# Reading the interface between a minibinder and YtrB

The target is the ABC transporter ATP-binding protein YtrB, from Bacillaceae.

Target sequence: MNVDVCNVTKRYDQDTVLDNVSFRLNGPQIYGLLGRNGAGKTTFMDIMAGNTLASSGNVLINGEEPFDNEGVNETICLIKESNNFKRDLKIKEILRVFSFFYPNWDQPLADQLIQEYQLKPHAKVKTLSKGMESALGIIVGLASKAPITIFDEPYIGLDAAARKNFYMKMLEEFENEKRMIIFSTHLIDEVSLMFHEVLILQEGRLVLQESAEVLRQRSCAVSGSVLDVEAFIKDKEVIETKQLAGTMTAYIFGNIKEAKKQGFHVEGIPIQELMIHLTEKGKGASIK

Starting binder sequence: MTLAEKYAKKHPKEYEEAREEAEKNADEIIKKYKDPEEWIAEIEEAFQEALAKAKDKEEAGAAILHYRKAAREYLKEEKKK

In silico complex, binder last:
């Protein structure tokens, strides 16, 4: 599966929500779609799923546009944080609806997950708690076996144990049948080890697309005296610097081993913290 | 081919009748709601209800055409405004 995003801009009245966004997703992988506020993320996922049109540019799924394209739409399952299901339908009816729409629908998996989440097939969606409704969304997303499966904050209302169980199930299903999974979340530290690549959006623009492993291996926080740190980072790609009294911490893309050899205090940057720094002040800094 | 495409090829007259009904249903939903997100959600709910009642893949294809067509026609009309 290939997703080509070509100079996509989306405007609602006077507000530009996506501003000339371009990137490519290839093959079966797990992508983290990260960013503050979520305004650009949700709009992008809606364009990709064919729920709305870009104002300019295009999105191509294996070379075809998703809008008004039933063939492409059968390859994409988007599970939103809420409002995925008609509230008057029973759970068993919801499963039947999606079994017609997704040609790869896995009813045995759906039945297994219904039992694991202790959902009652005859209960109506409107009687479900937020956590139970989220569980139903997760079940549909996994059981759809759509070549592109998109989860937008799918775990709201689940406790920590239930979220971890979901992450494990998602990995199992990915290993059983590889697909493109796009995962938008604010609980980045819980899931960052699952990501193959990370995309970071800020104010409708793509700030970063990089291998999650590269980010973990080639980014670090280096701390020491202001003079020593400034000298060390002179030839490095600097994300941001912070000073407290006589100490400077520099967030860089650079060799962790080199920094440790010179006696600096060096820590890895959790992907959630890296996202915060890239979307705050470092974007306007002299990183060139 | 999708279920919708198979239905349209097999039943061209019924497809046209379903298309016209979908447009009327979409118009009623759009007049009821001022917020585009609300009427998109209502169309999606009607779509899910119709699929839940479908007896087989042929009826499912008809329902997909009926409600997806309605959403498409609305977006084209809003674009003209």
């Amino acid at each position: 599966m290939n997703v080509d995003v070509c100079n996509v801009t989306k405007r609602y009245d006077q507000d530009t929500v996506l501003d000339n966004v371009s990137f490519r997703l290839n093959g079966p992988q797990i992508y983290g779609l990260l960013g503050r506020n979520g305004a650009g993320k949700t709009t992008f996922m809606d364009i990709m799923a064919g729920n709305t049109l870009a104002s300019s540019g295009n999105v191509l799924i294996n070379g075809e546009e998703p809008f008004d394209n039933e063939g492409v739409n059968e390859t994409i399952c988007l599970i939103k944080e809420s409002n995925n299901f008609k509230r008057d339908l029973k759970i068993k009816e919801i499963l039947r609806v999606f079994s017609f729409f997704y040609p790869n629908w896995d009813q045995p998996l759906a039945d297994q997950l219904i039992q694991e989440y202790q959902l009652k097939p005859h209960a109506k969606v409107k009687t479900l708690s937020k956590g139970m409704e989220s569980a139903l969304g997760i079940i549909v997303g996994l059981a759809s076996k759509a070549p592109i499966t998109i989860f937008d904050e799918p775990y709201i209302g689940l406790d920590a144990a239930a979220r971890k169980n979901f992450y494990m199930k998602m990995l199992e299903e990915f290993e059983n049948e590889k697909r493109m999974i796009i995962f938008s979340t604010h609980l980045i530290d819980e899931v960052s080890l699952m990501f193959h690549e990370v995309l970071i959006l800020q104010e409708g623009r793509l700030v970063l697309q990089e291998s999650a492993e590269v980010l973990r291996q080639r980014s670090c926080a280096v701390s020491g005296s202001v003079l020593d740190v400034e000298a060390f980072i002179k030839d490095k790609e600097v994300i941001e610097t912070k000073q407290l009294a006589g100490t400077m911490t520099a967030y860089i893309f650079g060799n962790i081993k080199e920094a440790k050899k010179q006696g600096f205090h060096v820590e890895g940057i959790p992907i959630q913290e890296l996202m915060i720094h890239l979307t705050e002040k470092g974007k306007g800094a002299s990183i060139k | 081919m999708t279920l919708a495409e198979k239905y349209a090829k097999k039943h061209p007259k019924e497809y046209e009748e379903a298309r016209e009904e979908a447009e009327k249903n979409a118009d009623e939903i759009i007049k009821k709601y001022k917020d585009p997100e609300e009427w998109i959600a209502e169309i999606e709910e009607a779509f899910q209800e119709a699929l839940a009642k479908a007896k087989d893949k042929e009826e499912a294809g008809a329902a997909i055409l009926h409600y997806r067509k309605a959403a498409r026609e609305y977006l084209k009309e809003e674009k003209k405004k």

Every structure and every effect on binding described here comes from computation, and none has been measured.

## The middle of helix 3

What happens when L51F puts an aromatic ring in the binder's third helix?

The candidate is predicted to bind more weakly than the starting design, which remains the current lead. Binder Leu51 rests against target Val97 and Phe100. Phenylalanine is also hydrophobic, but it may be too bulky or rigid for this space. That is only an inference, because the altered complex cannot be modelled reliably.

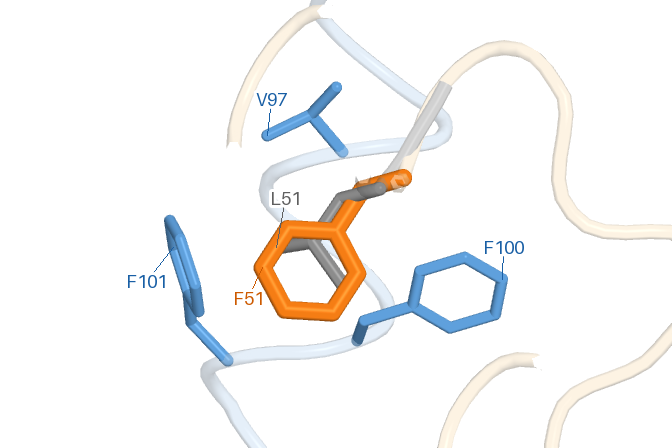
L51F, with the old side chain in gray, the new one in orange, and target Val97, Phe100 and Phe101 in blue. The close-ups each come from a single predicted structure, whose polar contacts are dashed; the text follows the consensus of the predictions, so the two can differ.

How does Q48Y, one turn earlier on the same helix, fare?

This replacement is predicted to destabilize the complex and is set aside. Binder Gln48 hydrogen-bonds to the backbone of target Asn84 and Lys86 while touching Phe85 and Val97. Tyrosine probably cannot reproduce the geometry of the glutamine amide, although its placement is too uncertain to show which contacts survive.

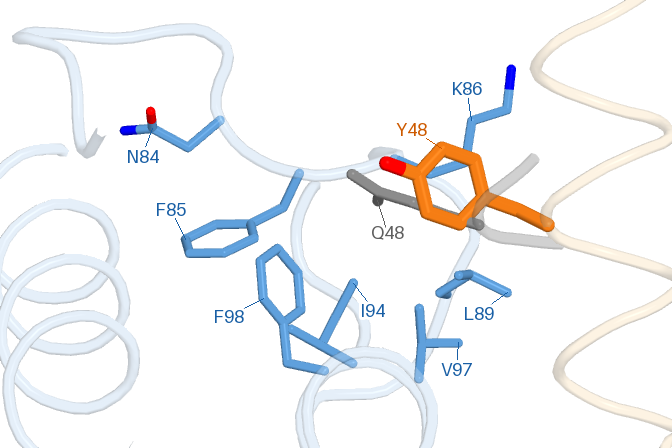
Q48Y among target residues including Asn84, Phe85, Lys86 and Val97.

## The margins of the contact surface

Does W39V, a large cut in side-chain size earlier in helix 3, make a difference?

Yes, the candidate is predicted to bind far more tightly, and it becomes the current lead. Neither tryptophan nor valine makes lasting contact with the target here. Elsewhere, the backbone of binder Lys55 gains a hydrogen bond to target Arg96, and binder Leu75 reaches target Thr52. Removing the bulky ring may let the helices settle differently, but contacts at position 39 do not explain the result.

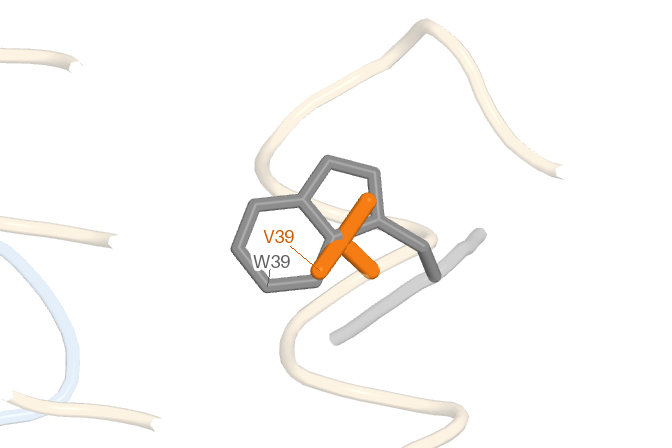
W39V, with no target residue near enough to be drawn.

What does K76V do in the binder's fourth helix?

Predicted binding is about the same, so the lysine stays. Binder Lys76 lies against target Phe67 and forms a salt bridge with Asp68. Valine keeps the contact with the ring and gives up the charge pair, suggesting that this salt bridge contributes little overall.

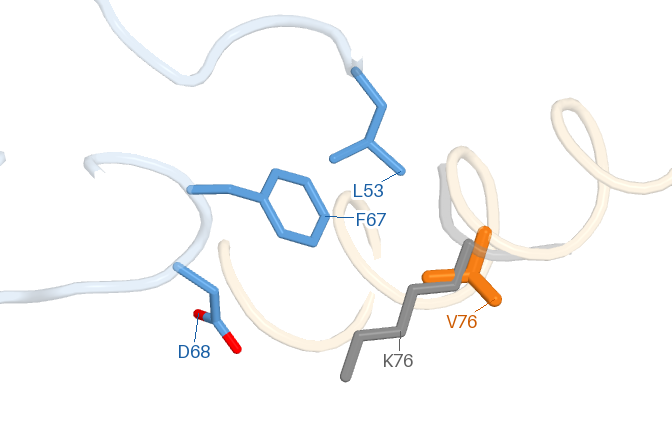
K76V beside target Leu53, Phe67 and Asp68.

And if L65R adds a positive charge to helix 4?

The complex is predicted to be about as stable as before, and the current lead stands. Binder Leu65 only grazes target Glu70, whereas arginine forms a salt bridge with it. Charged groups must give up some of their interactions with water to pair, which may cancel the benefit.

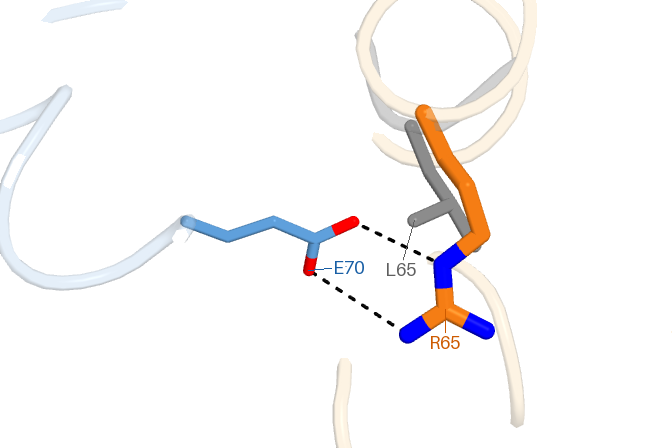
L65R and target Glu70.

## Helix 3 opposite target Asn83 to Lys86 and Phe98

What follows when E44F exchanges an acid on helix 3 for an aromatic ring?

The replacement is predicted to stabilize the complex, and it joins W39V in the current lead. Binder Glu44 has no persistent partner on the target, but Phe44 meets target Phe98. Binder Gln48 also comes to lie against target Lys86. The likely benefit is that a hydrophobic ring covers aromatic surface for which a carboxylate is poorly suited.

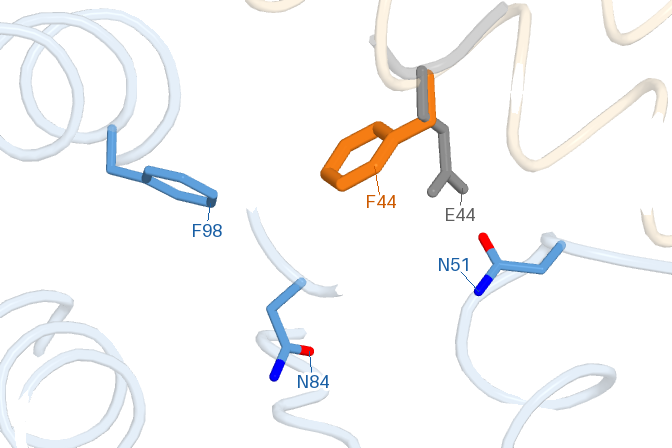
E44F with target Asn51, Asn84 and Phe98.

How does the same exchange play out next door, as E45F?

This candidate is predicted to bind more tightly and takes over as the current lead. Binder Glu45 touches only target Lys86, while Phe45 spreads across Asn83, Phe85 and Lys86. The broader coverage appears to outweigh the losses elsewhere: binder Glu49 no longer leans on target Lys86, and the backbone of binder Lys55 loses its hydrogen bond to target Arg96.

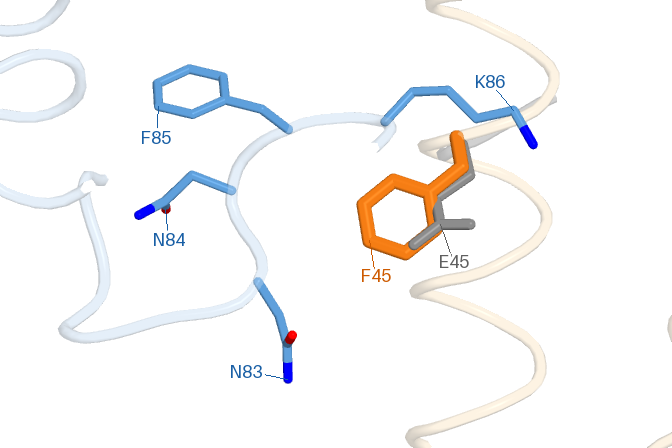
E45F alongside target Asn83, Asn84, Phe85 and Lys86.

What comes of A41L, a larger hydrophobic side chain one turn back?

There is no clear change in predicted binding, and alanine is retained. Unlike binder Ala41, leucine reaches target Asn83. The Glu49 and Lys55 contacts just lost return, but binder Gln48 stops resting against target Lys86. These shifts may offset one another, or each may simply be worth little.

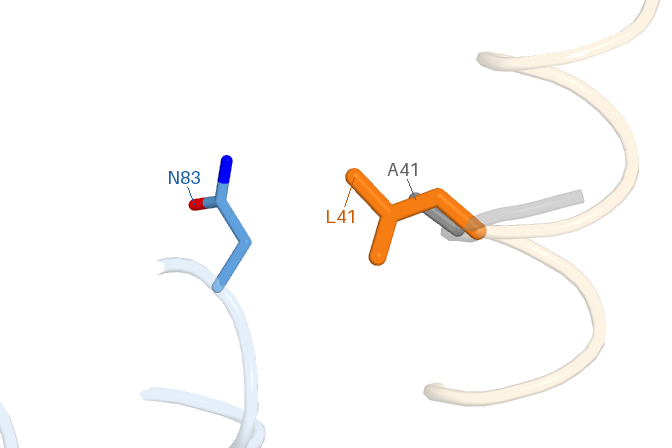
A41L near target Asn83.

## Near target Glu70 and Arg96

Back on helix 4, what is the effect of L65K?

The candidate is predicted to bind about as tightly as the current lead and is not adopted. Binder Leu65 now has no consistent target contact, and lysine only brushes target Glu70. With leucine, arginine and lysine all faring alike, this position seems to bear little of the load.

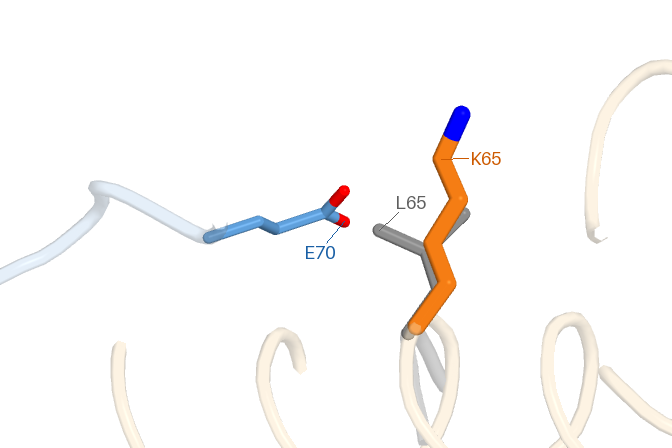
L65K and target Glu70.

Does K55R matter in the loop between binder helices 3 and 4?

Predicted stability is essentially unchanged, so Lys55 remains. Both residues make only glancing contact with target Arg96, and a new contact between binder Ile40 and target Asn51 brings no evident advantage. The hydrogen bond seen earlier at position 55 uses the binder's backbone, so the choice between these basic side chains may matter little.

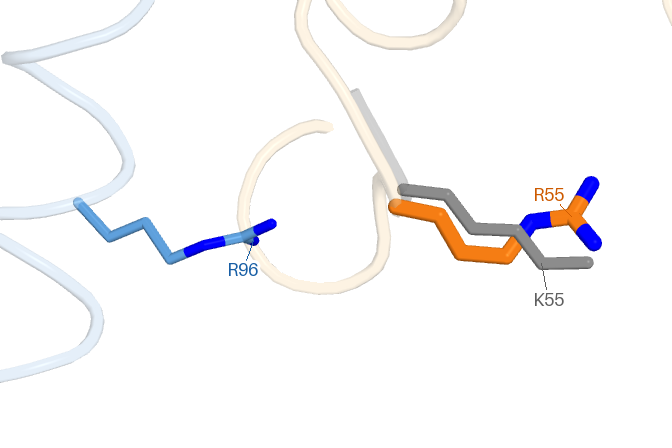
K55R next to target Arg96.

## Beside target Phe85 and Phe67

What if F45Y adds a hydroxyl to the ring at binder position 45?

The replacement is predicted to leave stability much as it is, and the current lead keeps Phe45. Tyrosine still covers target Phe85 and Lys86, and it trades packing against Asn83 for a hydrogen bond to that residue's backbone. Nearby, binder Glu49 gains close contact with target Lys86 as binder Gln48 loses it. The ring common to both side chains probably supplies what matters.

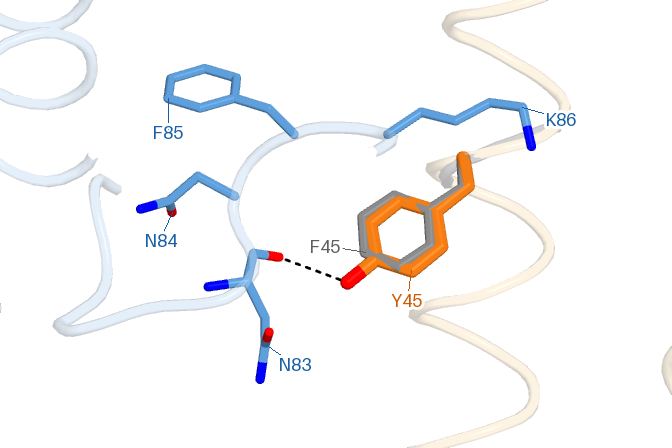
F45Y with target Asn83, Asn84, Phe85 and Lys86.

How does the complex respond to L75P in helix 4?

This candidate is predicted to bind far more weakly and is dropped. Binder Leu75 nestles among target Asn51, Thr52, Leu53 and Phe67, and proline maintains none of those contacts. Binder Lys79 also loses touch with target Leu53. Proline lacks the backbone amide hydrogen used in helical hydrogen bonding, so it may distort the helix as well as remove a hydrophobic anchor.

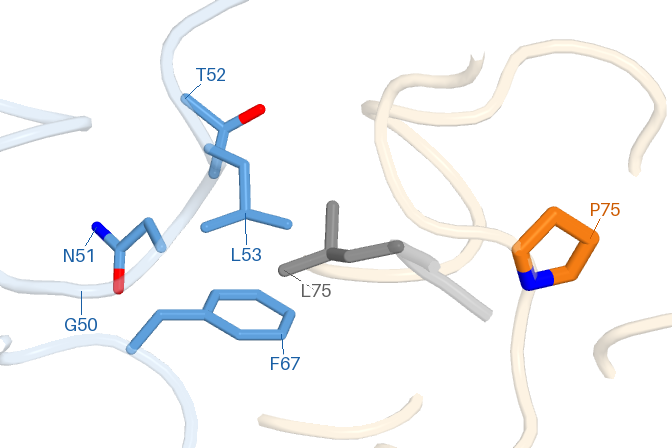
L75P facing target Gly50, Asn51, Thr52, Leu53 and Phe67.

One turn away, what does R72K change?

Binding is predicted to be neither clearly tighter nor weaker, and arginine stays. Like binder Arg72, lysine lies along target Phe67 and Asp68 and forms a salt bridge with the latter. The backbone of binder Lys55 regains its bond to target Arg96, while binder Arg68 parts from target Asn73. Either long, positive side chain seems able to serve here.

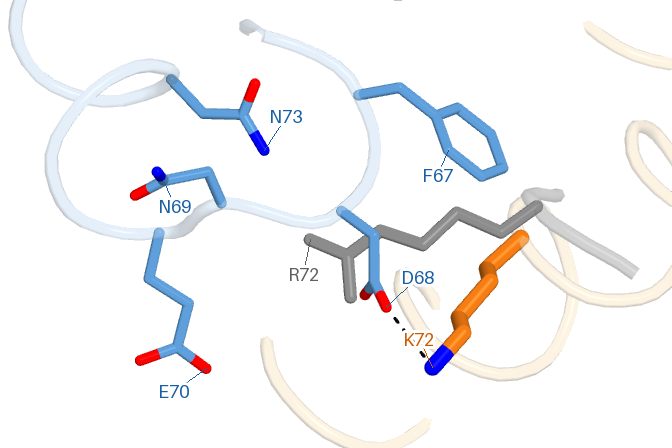
R72K among target residues including Phe67, Asp68 and Glu70.

## Helix 3 opposite target Leu89 to Phe101

What is the result of A52T near the end of helix 3?

The complex is predicted to be similarly stable, so the current lead is unchanged. Binder Ala52 and its threonine replacement both touch target Leu89 and hydrogen-bond through their backbone to target Arg96. Binder Glu49 gains packing and a salt bridge with target Lys86, while binder Gln48 loses its packing there. The site apparently has room for threonine without rewarding it.

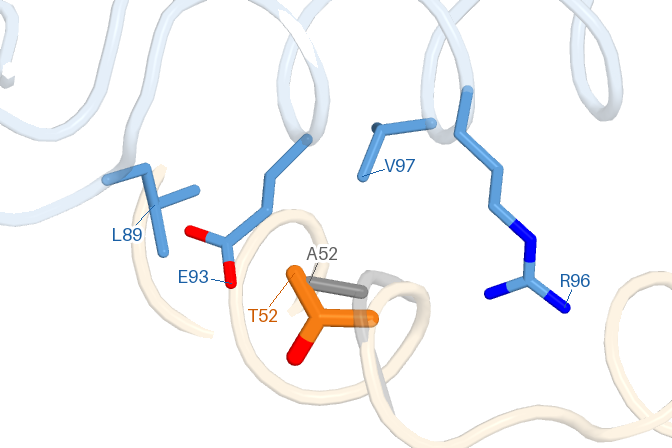
A52T with target Leu89, Glu93, Arg96 and Val97.

How does F47L, from an aromatic to a branched aliphatic side chain on helix 3, turn out?

It is predicted to stabilize the complex and is carried into the current lead. Both binder Phe47 and Leu47 contact target Phe101, so the visible differences lie around them. Binder Phe44 and Leu51 now reach Phe101 too, and binder Glu49 forms a salt bridge with target Lys86, although the backbone of binder Ala52 loses its bond to target Arg96. The smaller leucine may let its neighbours close in around the target's ring.

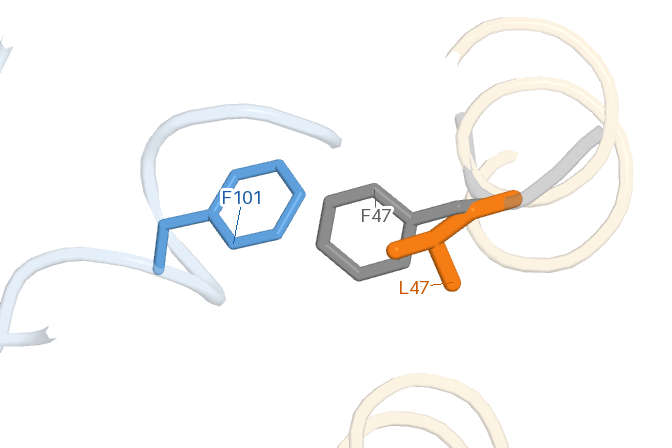
L47 and F47, the two sides of the F47L replacement, beside target Phe101.

## The whole interface

The best design overall carries W39V+E44F+E45F+F47L and is predicted to bind far more tightly than the starting design, with a confidently modelled interface.

Final binder sequence: MTLAEKYAKKHPKEYEEAREEAEKNADEIIKKYKDPEEVIAEIFFALQEALAKAKDKEEAGAAILHYRKAAREYLKEEKKK

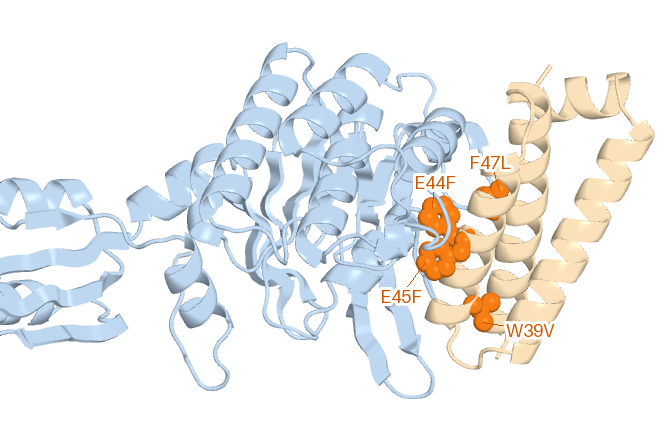
The whole final complex, with the target in pale blue, the binder in pale orange, and side chains that differ from the start as orange spheres.

The predictions favor a binder whose third helix covers the hydrophobic patch of target Val97, Phe98, Phe100 and Phe101, along with the nearby loop from Asn83 to Lys86. On the binder, that means phenylalanine at 44, phenylalanine or tyrosine at 45, and leucine at 47 and 51, with Gln48 bonding to the backbone of the target loop. Valine is strongly favored over tryptophan at 39, apparently through an indirect effect.

On helix 4, the models favor Leu75 against target Thr52, Leu53 and Phe67, and accept either arginine or lysine at 72 opposite target Asp68. Adding a salt bridge at binder position 65 or removing one at 76 makes little predicted difference. The choices to avoid, on these predictions, are proline at 75, tryptophan at 39, glutamate at 44 or 45, tyrosine at 48, and phenylalanine at 47 or 51.